Q: The target is a SPOR domain-containing protein from Longispora fulva, possibly a single domain of it: MTEIARFWNGRLDDAARAEVFIRRHPNGTFEVQATVAGKNRLVEHLTRQRAEALAAALTAGSGWRRVAPARLSR

The starting binder is a nanobody, numbered sequentially along its chain: QVQLQESGGGLVQPGGSLRLSCAASGTDISENFMGWYRQAPGKERELVASINPRGITVYAESVEGRFTISRDNVKNTLYLQMNSLKPEDTAMYYCRDFFGPSWGQGTQVTVSS

Folding the sequences together gives this model.
């Protein structure tokens, strides 16, 4: 499973901090996860297009920024 | 305290229509990422439709073209218009802020031949 995008709402305090992730599964499906105050929300079994649309909709508010996804070491 | 109350479910024939409502209190739904979810017996809950504060909508592939999410910001109410209903749409339907803490009781939709 590969993280292909990561977003952060720009908040530093734990109670307001939120992140959104897009991940690709080996079977070619995608997931979107949101983490809010340490709690996760997950939507699975998406196409790439729908995963990207969902993540864009989730992160459309002010303060959201795309950040570098986790990299696999060589 | 945020409260969400779903209504409008029922028994309908294939090809029929229903409109679900979700009355909200304790939050302004125009500021939230609101969605409709469903859970059929023996299946995981799935996101069916969503609307963000800017009015951008996203639909599950299985319902695109048949379902429409909308909101009335004056009444603070979220809607799901369901057209061309199929037996596979049979499920308990829930409204929820995507980032919210818990599930409500939901409203049952049953599409039977």

How does it sit?

A: All structures and outcomes here are computed, and none is measured in an assay. The nanobody lies across a target helix and the neighboring strands. Binder F33, L47, N52 and V58 meet the helix among target A53, L54, A57 and L58, while binder E64 forms a salt bridge with target R50. From CDR3, F98 and F99 reach the strands around target A34, V36, R41 and V43.

Q: The first step combines R54Y and F99E. Binder R54 grazes target A60, and F99 rests against target A34, V36 and L58. What happens?

A: The pair is computed to be unfavorable, so the start remains the running best. The variant cannot be placed reliably. A charged glutamate probably suits that nonpolar patch poorly, though R54Y may contribute.

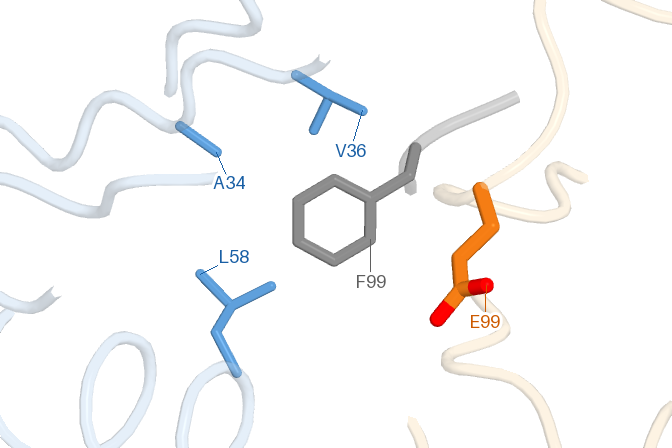
F99E near target A34, V36 and L58, with the variant overlaid on the earlier pose, the old side chain gray, the new one orange and target residues blue. Here and below, any dashes link polar atoms that lie close in one sampled model; the text goes by what most predictions agree on, which may be fewer bonds.

Q: What about S50F? The binder's serine only brushes target L54.

A: This mutation is computed to be strongly favorable and gives a new running best. F50 covers target L54, A57 and L58, and binder I56 gains contact with target A57, while binder F33 and L47 give up some helix contacts. The ring likely buries a hydrophobic surface that serine is too small to cover.

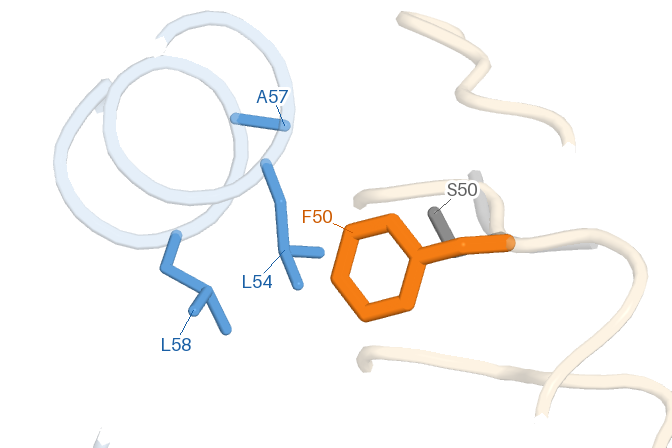
S50F with target L54, A57 and L58.

Q: Next come F99Y and G100Q. Binder F99 now touches target A34, V36, R41 and L58, and both old residues make backbone hydrogen bonds to target R41.

A: Together they are computed to be very unfavorable. Y99 keeps its backbone bond but no longer lies against target R41, and Q100 loses its bond altogether. Glycine may allow a backbone shape that glutamine resists, but the tyrosine's hydroxyl could also be costly.

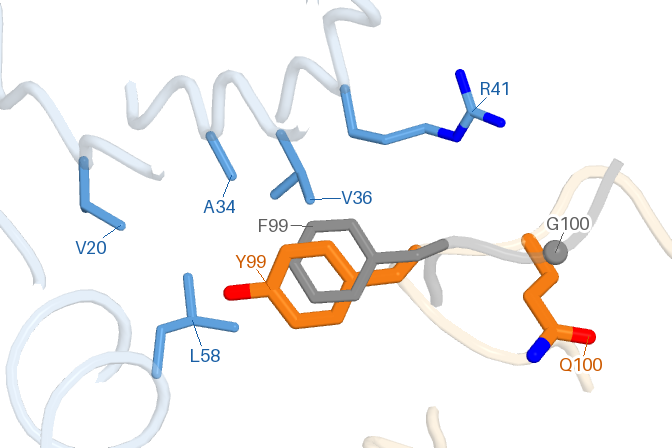
F99Y and G100Q with target V20, A34, V36, R41 and L58.

Q: How do E31R and R54K fare? Binder E31 has no steady contact, while R54 now touches target A60 and hydrogen-bonds to its backbone.

A: The step is computed to be favorable, and both mutations join the running best. R31 has no steady partner either, and K54 repeats the arginine's interactions. The contacts do not explain the gain or assign it to either mutation.

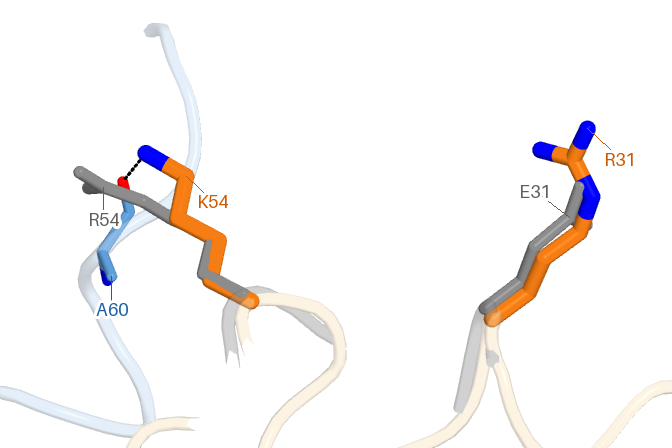
R54K and E31R, with target A60.

Q: And F99I alone, replacing the binder ring that touches target A34, V36, R41 and L58?

A: It is computed to be highly unfavorable. I99 keeps the backbone bond to target R41, but its side chain reaches only target V36. Being hydrophobic seems insufficient here: the broad, flat ring probably spans a patch that a shorter, branched side chain cannot.

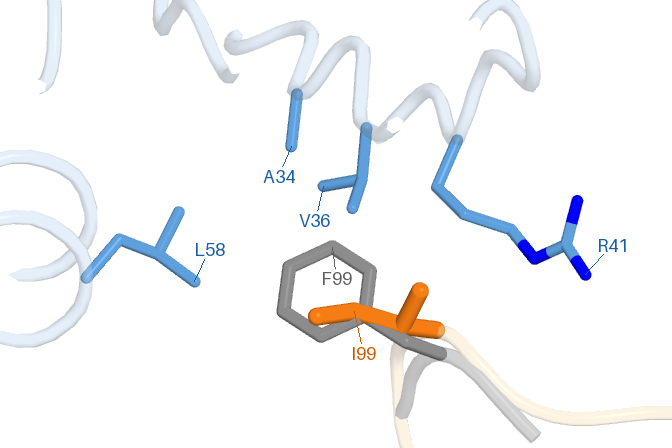
F99I with target A34, V36, R41 and L58.

Q: Suppose F99V comes with F33W. Binder F99 has those same contacts, and F33 touches target L58.

A: That combination is computed to be unfavorable by a wide margin. W33 reaches target V36, L58 and W64, but V99 touches only target V36 and loses the backbone bond. As with isoleucine, lost coverage at 99 is a likely cause, although the mutations are not separated.

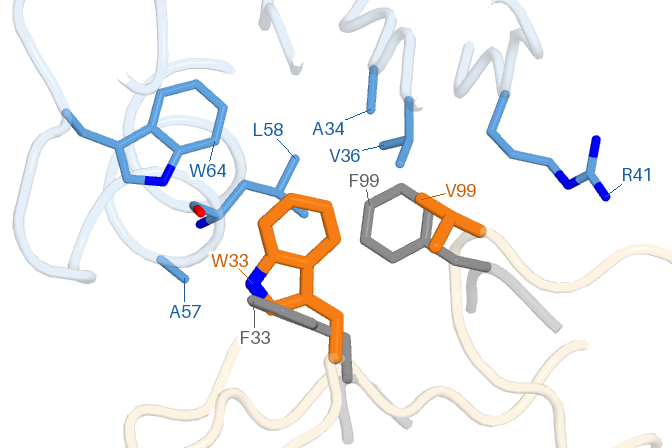
F99V and F33W with target A34, V36, R41, A57, L58 and W64.

Q: What of N52V with Y59D? Binder N52 touches target A57 and hydrogen-bonds to its backbone, and Y59 bonds through its own backbone to target R50.

A: The result is computed to be strongly unfavorable, with no dependable binding arrangement. Valine cannot supply asparagine's side-chain hydrogen bond, which may matter, though the new charge at 59 is another suspect.

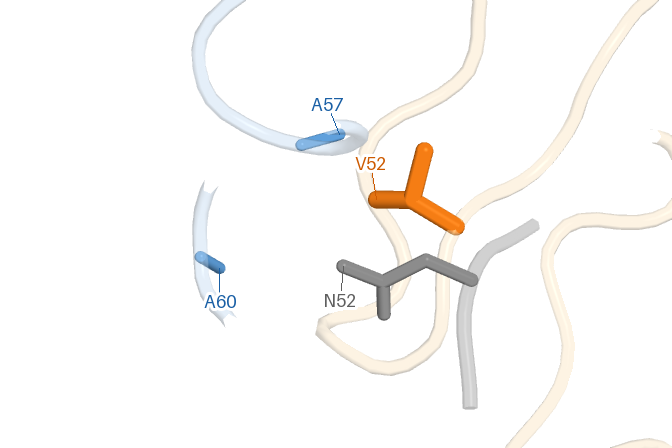
N52V with target A57 and A60.

Q: Now take F33M and F50S. Binder F33 meets target L58, and F50 covers target L54, A57 and L58.

A: These are computed to be very unfavorable, and the binder's position becomes uncertain. Restoring serine presumably undoes the earlier gain. Yet the start has both S50 and a defined position, so losing the ring at 33 may add to the damage.

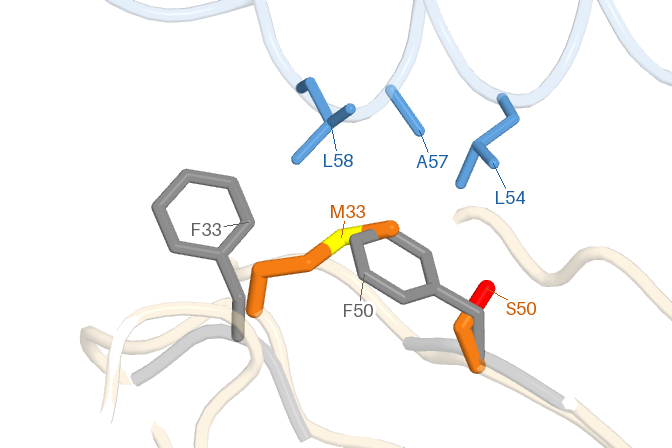
F33M and F50S with target L54, A57 and L58.

Q: Then V58W and Y59N? Binder V58 touches target A53 and L54, and Y59 has its backbone bond to target R50.

A: This pair is computed to be favorable and becomes the running best. W58 spreads across target L46, R50, A53 and L54 and hydrogen-bonds to the backbone of R50. N59 retains the backbone bond, and binder E61 gains contact with target T47. Tryptophan's large surface and ring NH plausibly explain the gain, but neither mutation is isolated.

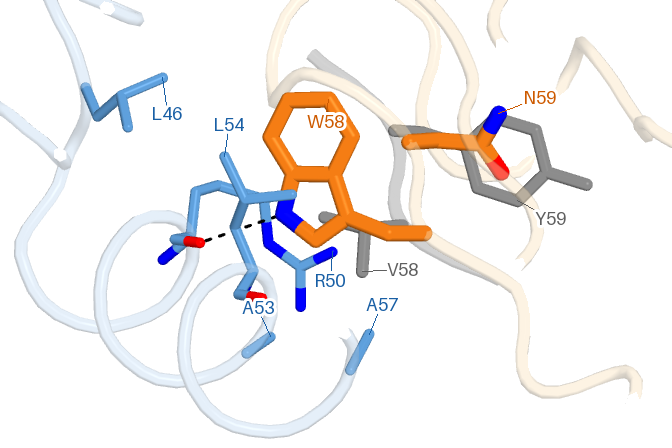
V58W and Y59N with target L46, R50, A53, L54 and A57.

Q: What follows from W58Y and F98L? Binder W58 has the contacts just described, while F98 lies against target R41, V43 and L58 and makes a backbone bond to R41.

A: The step is computed to be heavily unfavorable, and no trustworthy placement emerges. Both side chains shrink, so the helix and the strands may lose coverage at once.

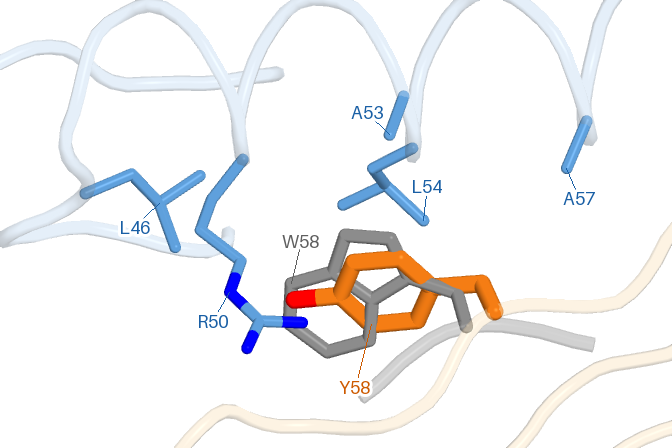
W58Y with target L46, R50, A53, L54 and A57.

Q: Consider W58Q with R96Y. Binder W58 covers target L46, R50, A53 and L54, and R96 sits near the like-charged target R41.

A: This is computed to be markedly unfavorable, leaving the docking unresolved. Any relief from charge repulsion may be outweighed by losing tryptophan's surface, or tyrosine may itself fit poorly at 96.

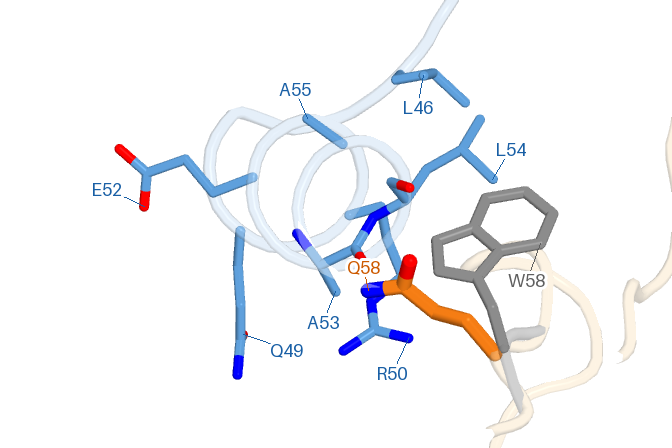
W58Q, overlaid on the earlier pose, with target L46, Q49, R50, E52, A53, L54 and A55.

Q: How about N52Y and F99H? Binder N52 bonds to the backbone of target A57, and F99 touches target A34, V36 and R41, with a backbone bond to the last.

A: They are computed to be strongly unfavorable, without a credible pose. Tyrosine may be too long to reproduce asparagine's bond, and histidine too polar for the patch.

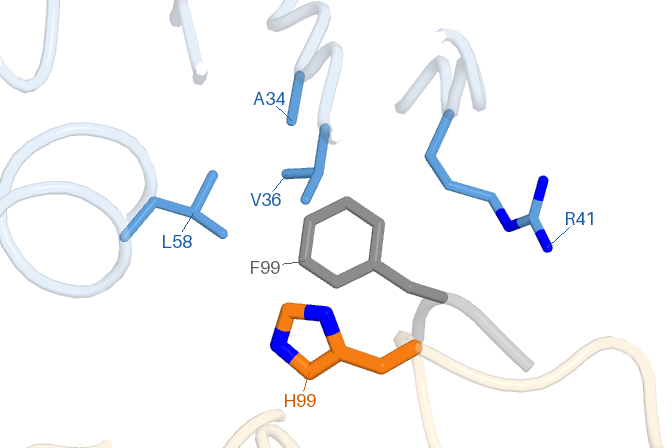
F99H, overlaid on the earlier pose, with target A34, V36, R41 and L58.

Q: And F33L with F98W? Binder F33 contacts target L58, and F98 contacts target R41, V43 and L58.

A: The combination is computed to be unfavorable. W98 adds target A34 and L54, but L33 only skims target L58. Binder W58 stops lying against target R50, and binder E61 leaves target T47. The bulkier ring may shift the binder, or leucine may leave a gap.

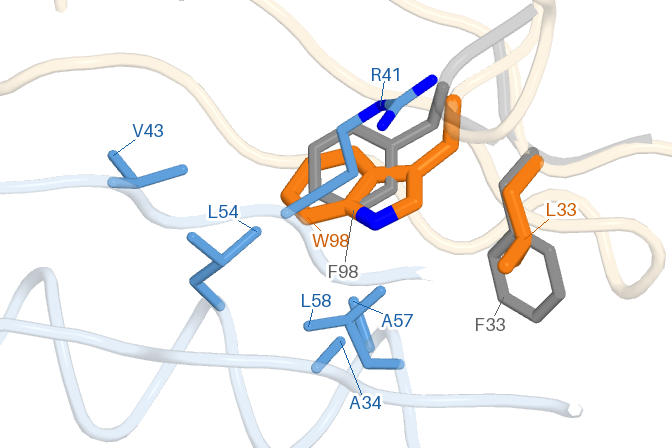
F98W and F33L with target A34, R41, V43, L54, A57 and L58.

Q: What do N52E and N59Y do? Binder N52 bonds to the backbone of target A57, and the backbone of N59 to target R50.

A: They are computed to be very unfavorable, and the complex is poorly defined. Y59 is accommodated in earlier designs, albeit beside V58, so suspicion falls on E52. Glutamate cannot donate a hydrogen bond to a backbone carbonyl as asparagine can.

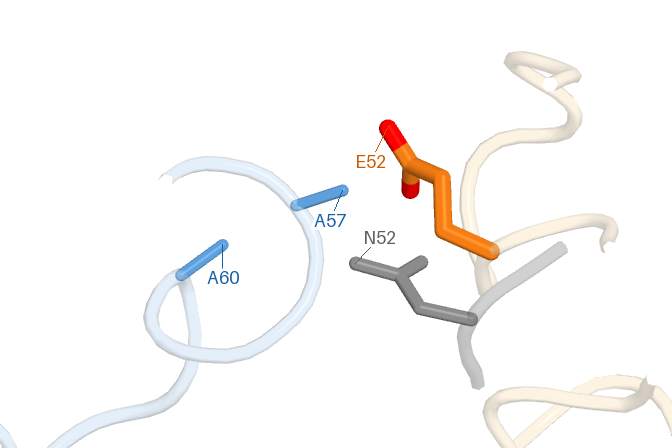
N52E with target A57 and A60.

Q: Take F33R and F98Y, again replacing the binder rings that share target L58, with F98 also against target R41 and V43.

A: The outcome is computed to be severely unfavorable. R33 bonds to the backbone of target L58, but Y98 and binder L47 both lose target V43, and binder K54 loses its bond to target A60. One new polar bond apparently cannot repay those losses.

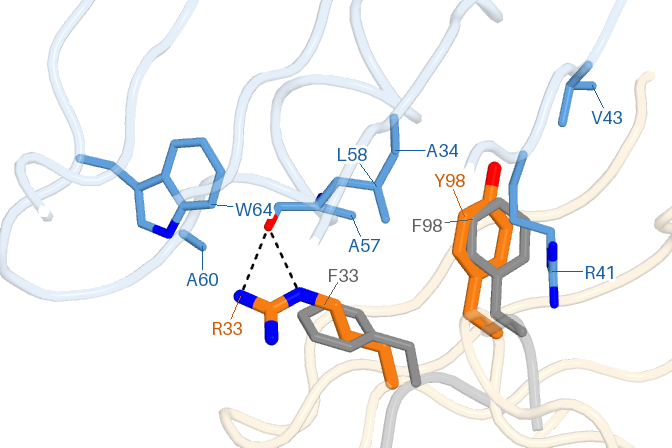
F98Y and F33R with target A34, R41, V43, A57, L58, A60 and W64.

Q: What about F50S with W58I? Between them, the old binder rings cover target L46, R50, A53, L54, A57 and L58.

A: This is computed to be strongly unfavorable, with no settled placement. Removing both rings probably strips away much of the hydrophobic contact along the helix.

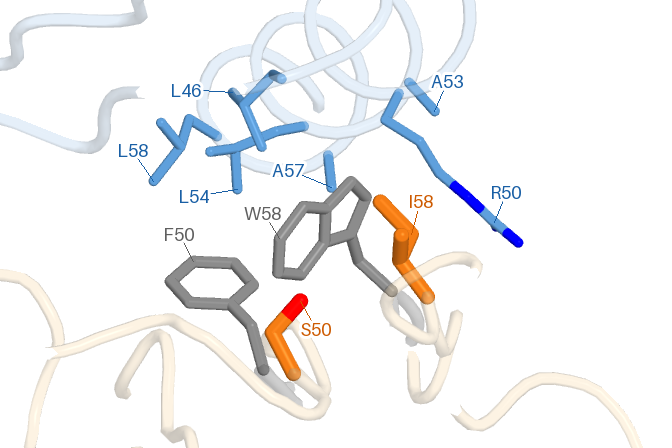
W58I and F50S with target L46, R50, A53, L54, A57 and L58.

Q: And F98Y by itself, where binder F98 meets target R41, V43 and L58?

A: Alone it is computed to be unfavorable, though less so than with F33R. Y98 keeps those contacts and the backbone bond. Binder E61 gains a salt bridge with target R50, while binder F99 no longer lies against target R41. The hydroxyl may be awkward to bury, but the contacts offer no clear explanation.

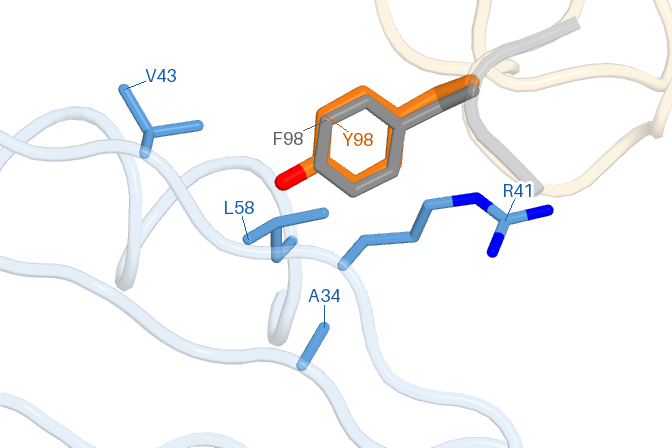
F98Y with target A34, R41, V43 and L58.

Q: How do F33W and F99N fare? Binder F33 touches target L58, and F99 touches target A34, V36 and R41.

A: The pair is computed to be unfavorable, and the binder adopts a different pose. W33 meets target A18, V36 and W64 and bonds to the backbone of target L58, while N99 bonds to target S62. Without its ring at 99, CDR3 may no longer hold the original position.

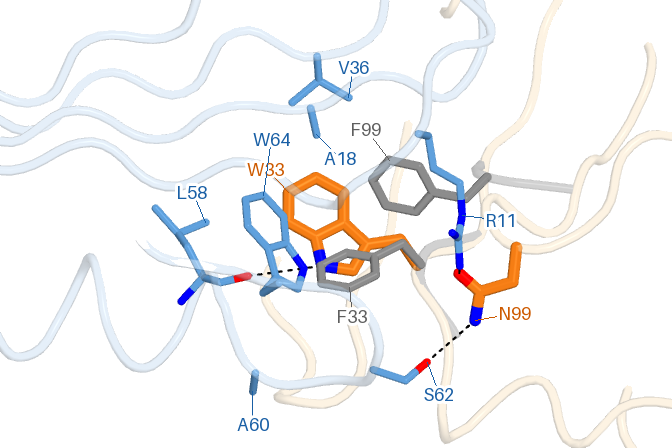
F99N and F33W, with the old binder overlaid on the new pose, near target R11, A18, V36, L58, A60, S62 and W64.

Q: Which design is best overall?

A: The one carrying E31R, S50F, R54K, V58W and Y59N. It is computed to be much more favorable than the start, with a confidently predicted interface.

Its sequence is: QVQLQESGGGLVQPGGSLRLSCAASGTDISRNFMGWYRQAPGKERELVAFINPKGITWNAESVEGRFTISRDNVKNTLYLQMNSLKPEDTAMYYCRDFFGPSWGQGTQVTVSS

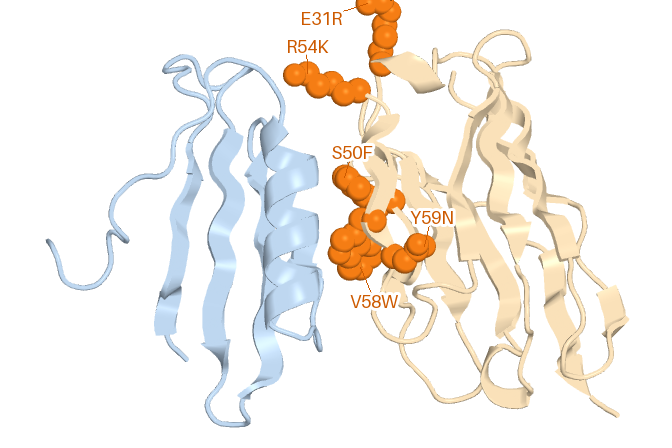
The final complex, with the target pale blue, the binder pale orange and side chains that differ from the start as orange spheres.

Q: What does this target want from a binder?

A: The predictions favor aromatic coverage of the helix and the adjoining strands. Binder F50, the one gain traced to a single mutation, covers target L54, A57 and L58, and W58 extends that coverage toward target L46 and R50. On the strands, phenylalanine is preferred at binder 98 and 99, where even F98Y or F99I alone is costly.

Around this core, they favor keeping binder F33 against target L58, N52 as a hydrogen-bond partner for target A57, and G100 with its backbone bond to target R41, although these are changed only in pairs. They argue against shrinking the rings, putting polar or charged groups on the nonpolar patches, or assuming that a bigger side chain with more contacts improves predicted binding.